# Fitting a minibinder to a DUF1896 family protein

How does a small helical protein cover a surface that is partly greasy and partly polar? This site, on a DUF1896 family protein from Bacteroidales, mixes valines and leucines with histidines, a tyrosine and charged side chains. Burying hydrocarbon is generally favorable, but a polar group that loses its water needs another partner.

The target sequence, possibly one domain of the protein, is: METPKKYGEPDFYIGYLREHLKEHHFDKENTQKFIENRVDDALDTYTGEFASGRPPYICHELAMRTLLEKLYVSRFDIIYHIIEEDCWLRLDPSVWEVTAVHFASDREINAILDKYGADGGFLEKEAYPAMRLELLGILNEKLDGYEL

The starting 86-residue minibinder is: DKAFDLLLAMMFDLLKKNGGPWEVESFMEKNVDVIFEHVKDGDPDEVVEKLRERFDAKGGDDPELREQAEKMLDALKEKLKEEKAR

Modelled complex:
Amino acid sequence: METPKKYGEPDFYIGYLREHLKEHHFDKENTQKFIENRVDDALDTYTGEFASGRPPYICHELAMRTLLEKLYVSRFDIIYHIIEEDCWLRLDPSVWEVTAVHFASDREINAILDKYGADGGFLEKEAYPAMRLELLGILNEKLDGYEL
Amino acid sequence: DKAFDLLLAMMFDLLKKNGGPWEVESFMEKNVDVIFEHVKDGDPDEVVEKLRERFDAKGGDDPELREQAEKMLDALKEKLKEEKAR
Repeated sequence: METPKKYGEPDFYIGYLREHLKEHHFDKENTQKFIENRVDDALDTYTGEFASGRPPYICHELAMRTLLEKLYVSRFDIIYHIIEEDCWLRLDPSVWEVTAVHFASDREINAILDKYGADGGFLEKEAYPAMRLELLGILNEKLDGYEL
Repeated sequence: DKAFDLLLAMMFDLLKKNGGPWEVESFMEKNVDVIFEHVKDGDPDEVVEKLRERFDAKGGDDPELREQAEKMLDALKEKLKEEKAR
């Protein structure tokens, strides 16, 4: 069980968000201005819920939801998972991350991700298998073009 | 080395894009450790020459693309020298 010391603390949310954006390659959002705005929103959630009488752990959970809205599953995360599960025989693990970052900027791959509404939120369970198959098809096509 | 071939292929993809040399430079800056791991014992001039040979084999005859590839190779050489000096 987490201690109350991190609940509602601005430095905790700033540090958490920075590491989260970096780890998941939300590169467009990894700016000082975006981080400041999101942390402010999360702190507003915390203090508003606390003033309404909610216990600190609930305030913290709601603040985290505000902090991470549409930052749960990045396009990098989707592609990395497919590489890890379906392409591991073709690609050395040392290049999985760089490859996923590269393909996350690919126009054809982003068109598929746009089609399925990949906006950083949790993926719809029923749509994921179809999206995965389309992405895997295009990934294999591109790797074949590299002669890999 | 298939990892090196993949890194080269991705740099070539970026070079073909609008804004190509800048995107390749960004790729190299973000991935210098991975690139260096695969070329760490090589002389920067020799590594760049091997990359030029692979580009010529895959890049074809477009003079503008070739000029941009040479700028990319010069930038990569400087990055490799900086990394070796570290």

Every structure and every effect on binding described here is computed rather than measured. Each variant mutates the template, meaning the best binder so far, and is compared with it.

## D13V

Binder D13, in helix 1, hydrogen-bonds to target H102 and Y146. Is the D13V variant predicted to hold the target more tightly?

Seemingly not; its grip loosens, and the template stays. The variant has no reliable placement on the target. Valine's side chain cannot form hydrogen bonds, which may explain the loss.

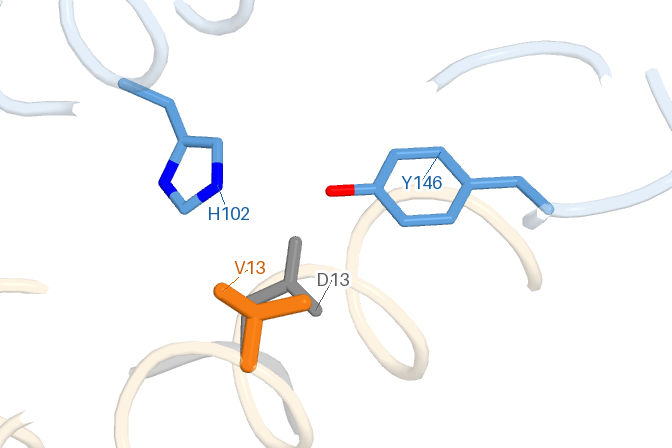
D13V laid onto the template's pose, with the old side chain gray, the new one orange, and target H102 and Y146 blue. Throughout, dashed lines are the polar contacts of just the one model drawn; the text counts only contacts that most of the models share.

## K17R

Binder K17, in helix 1, only grazes target S105. True or false: K17R changes predicted binding very little?

False; modelled binding improves, and K17R enters the template. R17 hydrogen-bonds to target S105, probably helped by arginine's longer reach and broad head of hydrogen-bond donors.

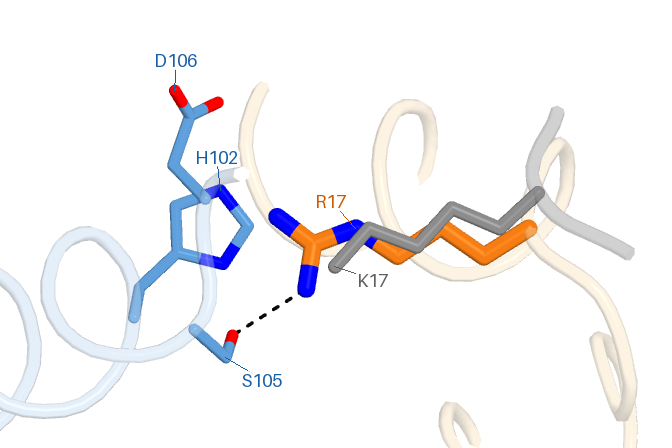
K17R with target H102, S105 and D106.

## G59F

Binder G59, in helix 3, has no lasting contact with the target. Does G59F raise, lower or preserve predicted binding?

It raises it, and G59F is carried forward. F59 makes no lasting contact either, so the interface does not explain the gain. Replacing a flexible glycine might steady the binder's own helix.

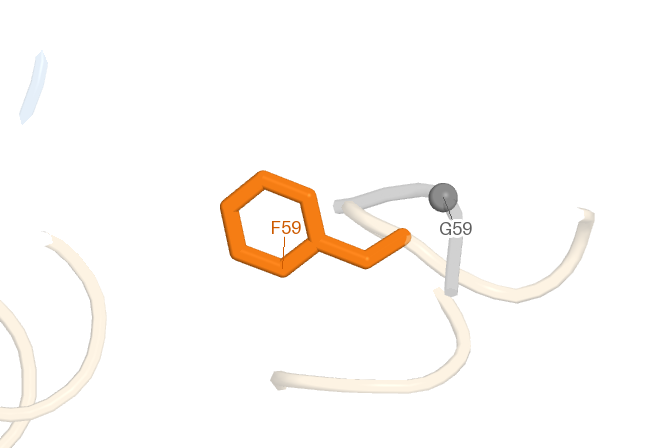
G59F, with no target residue near enough to draw.

## M10L

Binder M10, in helix 1, rests against target V98, T99 and H102. Does the M10L variant hold on more tightly?

Seemingly not; its predicted grip loosens, and methionine stays. L10 keeps target V98 and H102 but trades T99 for Y146, while binder L6 picks up target L91. Branched leucine may fit this spot less well than slender, flexible methionine.

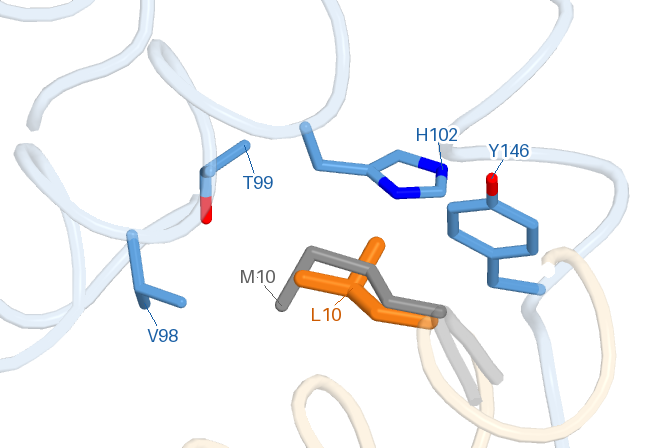
M10L among target V98, T99, H102 and Y146.

## D13E

Binder D13 lies against target H102 and Y146 and hydrogen-bonds to both. True or false: D13E makes little difference to predicted binding?

False; computed binding deteriorates sharply, and D13 remains. No dependable bound arrangement emerges. Glutamate keeps the charge but adds a methylene, suggesting that the acid's exact reach matters.

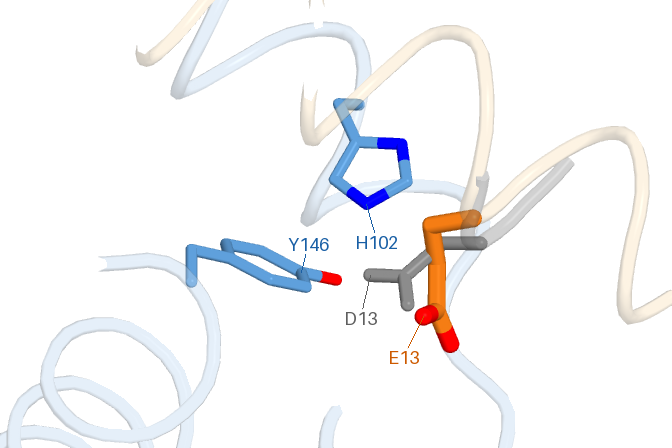
D13E beside target H102 and Y146.

## N31M

Binder N31, in helix 2, leans on target V98. Does N31M raise, lower or preserve expected binding?

It raises it, and N31M joins the template. M31 itself only brushes target V98, but other contacts shift. Binder M10 gains target Y146, binder E23 meets target S105, and binder R17 hydrogen-bonds to the backbone of target H102. Binder L7 and L14 lose their packing against target V95 and H102, respectively. The benefit may come from this resettling of the interface.

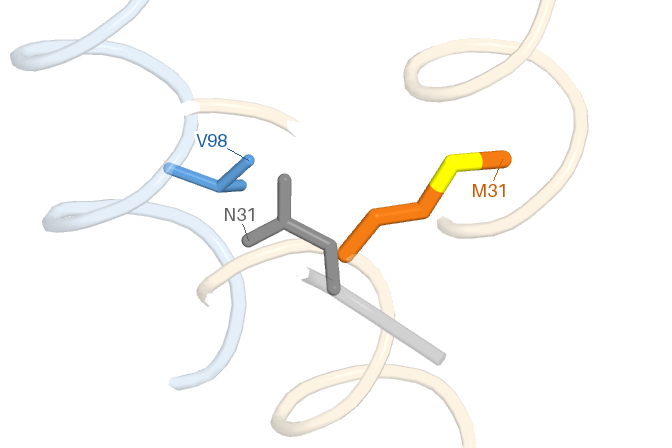
N31M near target V98.

## D13W+W22Q

Binder D13 now hydrogen-bonds to target Y146, while binder W22, in helix 2, lies against target D27 and K28. Does the D13W+W22Q variant hold on more tightly?

Seemingly not; its predicted grip loosens greatly, and neither mutation is kept. Its position on the target is uncertain. Crowding at 13 and the loss of a broad ring at 22 could both hurt, but their effects cannot be separated here.

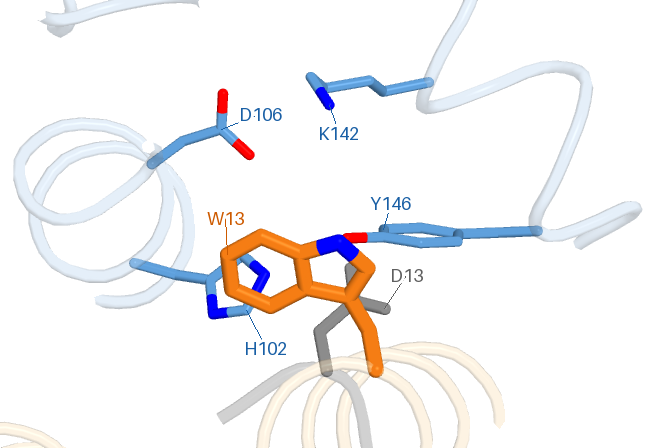
D13W with target H102, D106, K142 and Y146.

## K30Y

Binder K30, in helix 2, touches target H25, E97 and V98, forming a salt bridge with E97. True or false: K30Y changes predicted binding very little?

False; modelled binding deteriorates badly, and K30 stays. Y30 hydrogen-bonds to target H25 and contacts E97, V98 and V101, without the salt bridge. Binder E23, S26 and F27 also lose interactions with target S105, D27 and H102, respectively. The rigid ring may make its own contacts at the expense of the rest of helix 2.

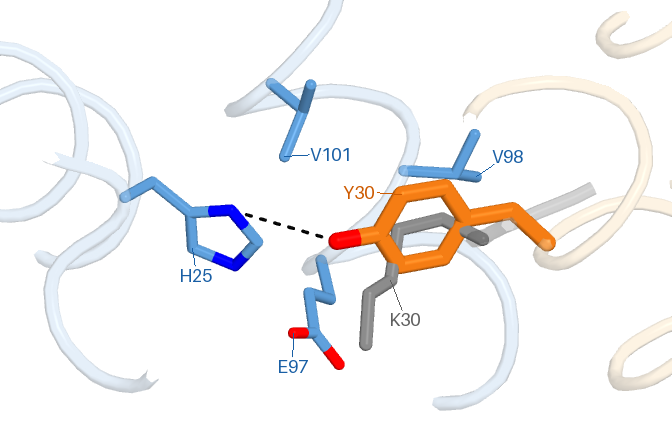
K30Y among target H25, E97, V98 and V101.

## M31L

Binder M31 makes only glancing contact with target V98. Does M31L raise, lower or preserve computed binding?

It lowers it greatly, so methionine remains. The variant cannot be placed with confidence. So light a contact hardly explains this, though leucine's bulky fork may fit where it sits less well than methionine's unbranched chain.

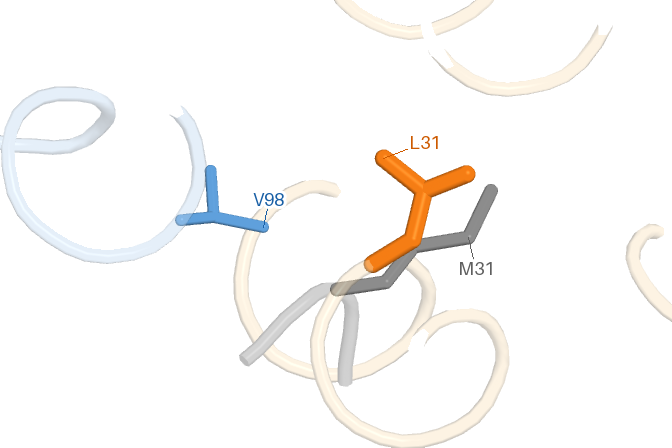
M31L near target V98.

## R17Q

Binder R17 hydrogen-bonds to the backbone of target H102, touches S105 and forms a salt bridge with D106. Does the R17Q variant hold on more tightly?

Seemingly not; its predicted grip stays similar, and the template keeps arginine. Q17 rests on target D106 and makes backbone-mediated hydrogen bonds with target R107. These plausibly offset the lost interactions, so a positive charge appears dispensable.

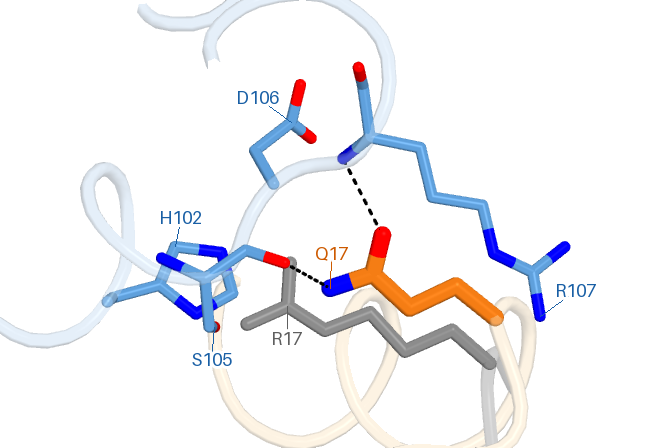
R17Q with target H102, S105, D106 and R107.

## A9L+M10L

In helix 1, binder A9 touches target Y146, and binder M10 spans target V98, T99, H102 and Y146. True or false: A9L+M10L leaves predicted binding almost unchanged?

False; computed binding deteriorates steeply, and the pair is dropped. L9 still meets target Y146, but L10 misses target T99 and binder F27 loses target H102. M10L was unfavorable in an earlier template and probably contributes again. Extra bulk at 9 may add to the harm, although A9L is not tested alone.

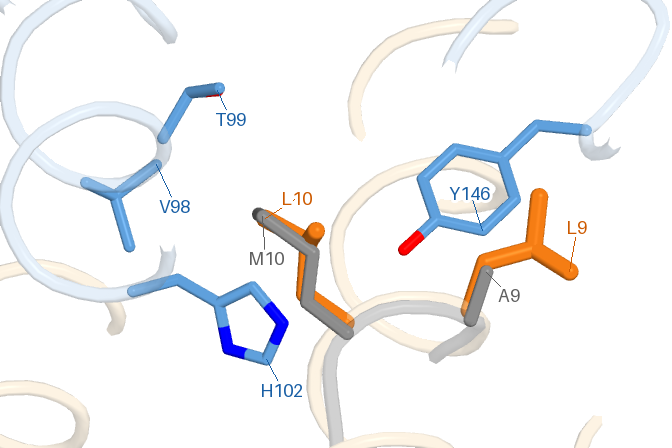
A9L+M10L with target V98, T99, H102 and Y146.

## E37T

Binder E37, in helix 2, sits against target S94. Does E37T raise, lower or preserve predicted binding?

It roughly preserves it, and the template is unchanged. T37 also touches target S94, suggesting that this contact needs neither glutamate's length nor its charge.

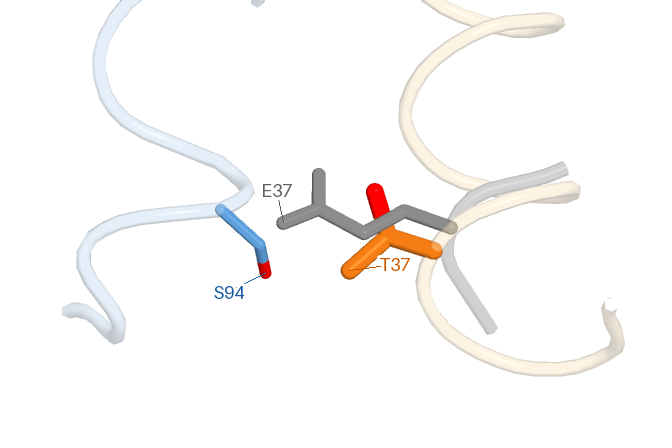
E37T beside target S94.

## L7E

Binder L7, in helix 1, presses against target V98. Does the L7E variant hold on more tightly?

Seemingly not; its modelled grip is far looser, and leucine stays. No trustworthy bound structure results. A carboxylate beside valine would probably give up water without gaining a polar partner.

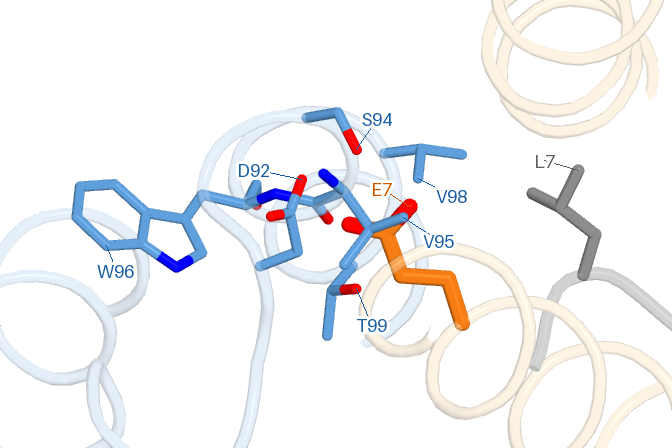
L7E laid onto the template's pose, with target D92, S94, V95, W96, V98 and T99.

## L7F

Binder L7 offers target V98 an aliphatic surface, and L7F makes that side chain aromatic. True or false: predicted binding changes very little?

False; expected binding deteriorates severely, and L7 is retained. F7 scarcely meets target V98. Hydrophobicity alone seems insufficient, perhaps because a flat ring cannot settle into the space leucine fills.

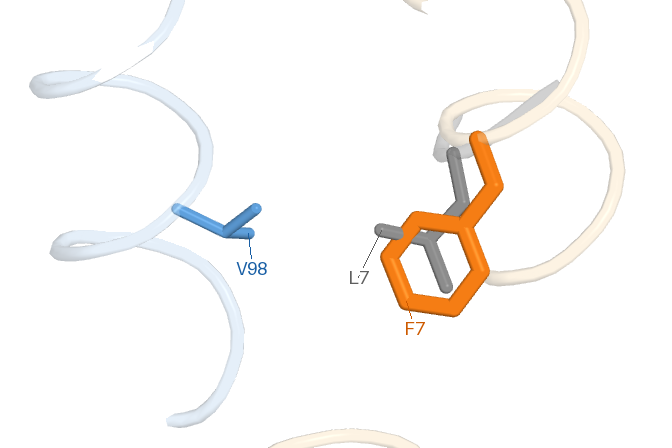
L7F near target V98.

## K30E

Binder K30 pairs with the charge of target E97 and lies along target H25 and V98. Does K30E raise, lower or preserve modelled binding?

It more or less preserves it, and lysine stays in the template. E30 touches target H25, E97, V98 and V101, despite bringing a like charge near E97. Taken with K30Y, this suggests that a flexible, slim side chain matters more here than the salt bridge.

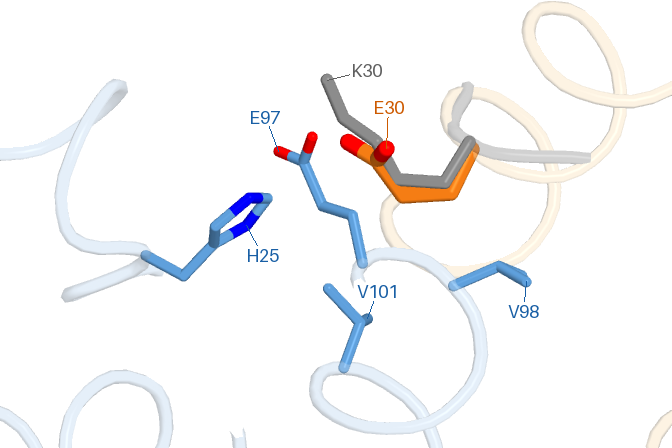
K30E among target H25, E97, V98 and V101.

## L14Q

Binder L14, in helix 1, now just skims target H102. Does the L14Q variant hold on more tightly?

Seemingly not; its computed grip stays similar, and L14 remains. Q14 lies against target H102 and hydrogen-bonds to it, while binder R17 gains packing with target D106. The new bond may only repay the cost of taking the amide out of water.

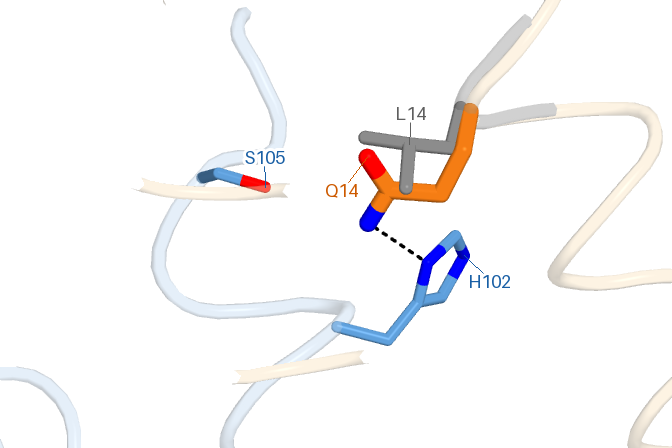
L14Q with target H102 and S105.

## R17P

Binder R17 engages target S105, D106 and the backbone of H102. True or false: R17P has little effect on predicted binding?

False; modelled binding deteriorates greatly, and the mutation is discarded. P17 keeps no persistent target contact, though binder L14 regains target H102. Proline cannot donate hydrogen bonds and may also distort helix 1.

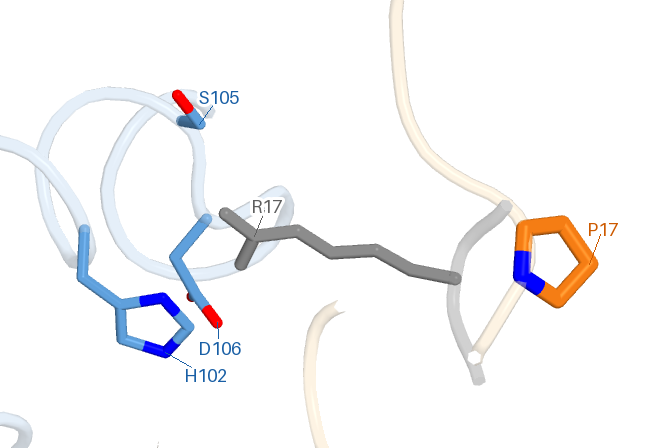
R17P with target H102, S105 and D106.

## R17Q+G19P

Binder R17 reaches target H102, S105 and D106, while binder G19, in the following loop, has no stable target contact. Does R17Q+G19P raise, lower or preserve predicted binding?

It raises it, and both mutations enter the template. Q17 lies against target D106 and R107, hydrogen-bonding to D106 and to the backbone of R107. P19 grazes target R107, and binder K30 gains target V101. R17Q alone made little difference in the same template, so proline appears to tip the balance, perhaps by stiffening the loop and positioning Q17. Whether it would help without glutamine is unknown.

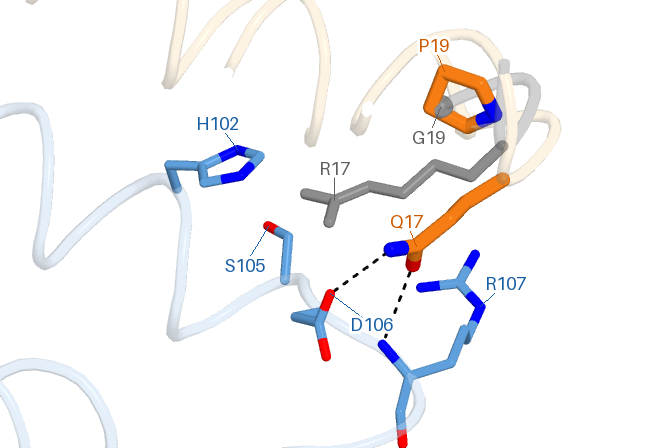
R17Q+G19P with target H102, S105, D106 and R107.

## E37P

Binder E37 now has only faint contact with target S94. Does the E37P variant hold on more tightly?

Seemingly not; its predicted grip stays similar, and E37 is kept. P37 has no sustained target contact. The position is probably peripheral enough to tolerate even proline.

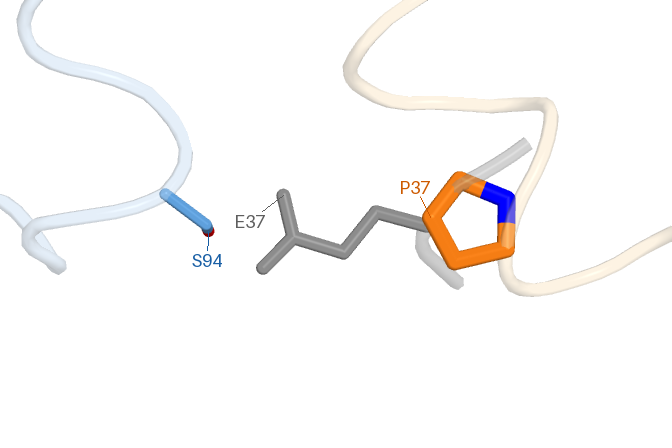
E37P near target S94.

## Which design comes out best?

The best is the R17Q+G19P variant, which differs from the start by K17Q+G19P+N31M+G59F. Its predicted binding is far better than the starting design's, and its interface is modelled with confidence.

Its sequence is: DKAFDLLLAMMFDLLKQNPGPWEVESFMEKMVDVIFEHVKDGDPDEVVEKLRERFDAKFGDDPELREQAEKMLDALKEKLKEEKAR

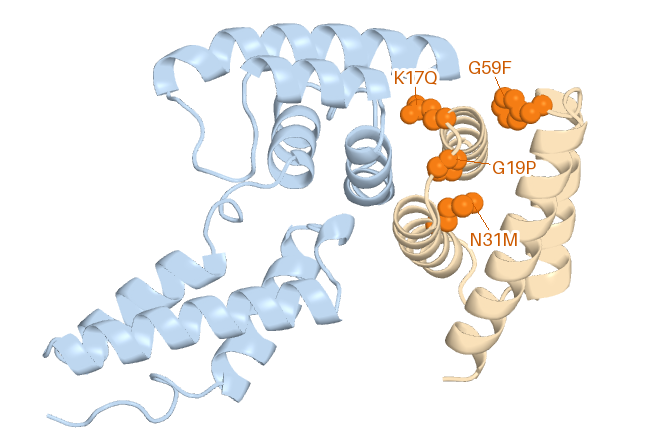
The whole final complex, with the target pale blue, the binder pale orange, and side chains that differ from the start as orange spheres.

## What does this target want from a binder?

The predictions favor a closely fitted hydrophobic center. Binder L7, M10, F27 and V34 gather around target V98, while binder L6 and A9 meet target Y146. Shape appears to count, with leucine preferred at binder position 7 and methionine at 10 and 31.

Around that center, they favor a short aspartate at binder position 13, hydrogen-bonded to target Y146, and a hydrogen-bonding side chain at 17, best as glutamine facing target D106 and R107 with proline at binder position 19. Position 30 suits a flexible side chain of either charge, and binder W22 and S26 cover target D27. Away from the interface, phenylalanine is favored over glycine at 59. Binder position 14 accepts glutamine, and 37 accepts threonine or proline, without clear gain.

The predictions argue against valine or glutamate at 13, glutamate or phenylalanine at 7, leucine at 10 or 31, tyrosine at 30 and proline at 17, as well as the pairs D13W+W22Q and A9L+M10L. Near target V98 and Y146, even a conservative swap can carry a large predicted cost.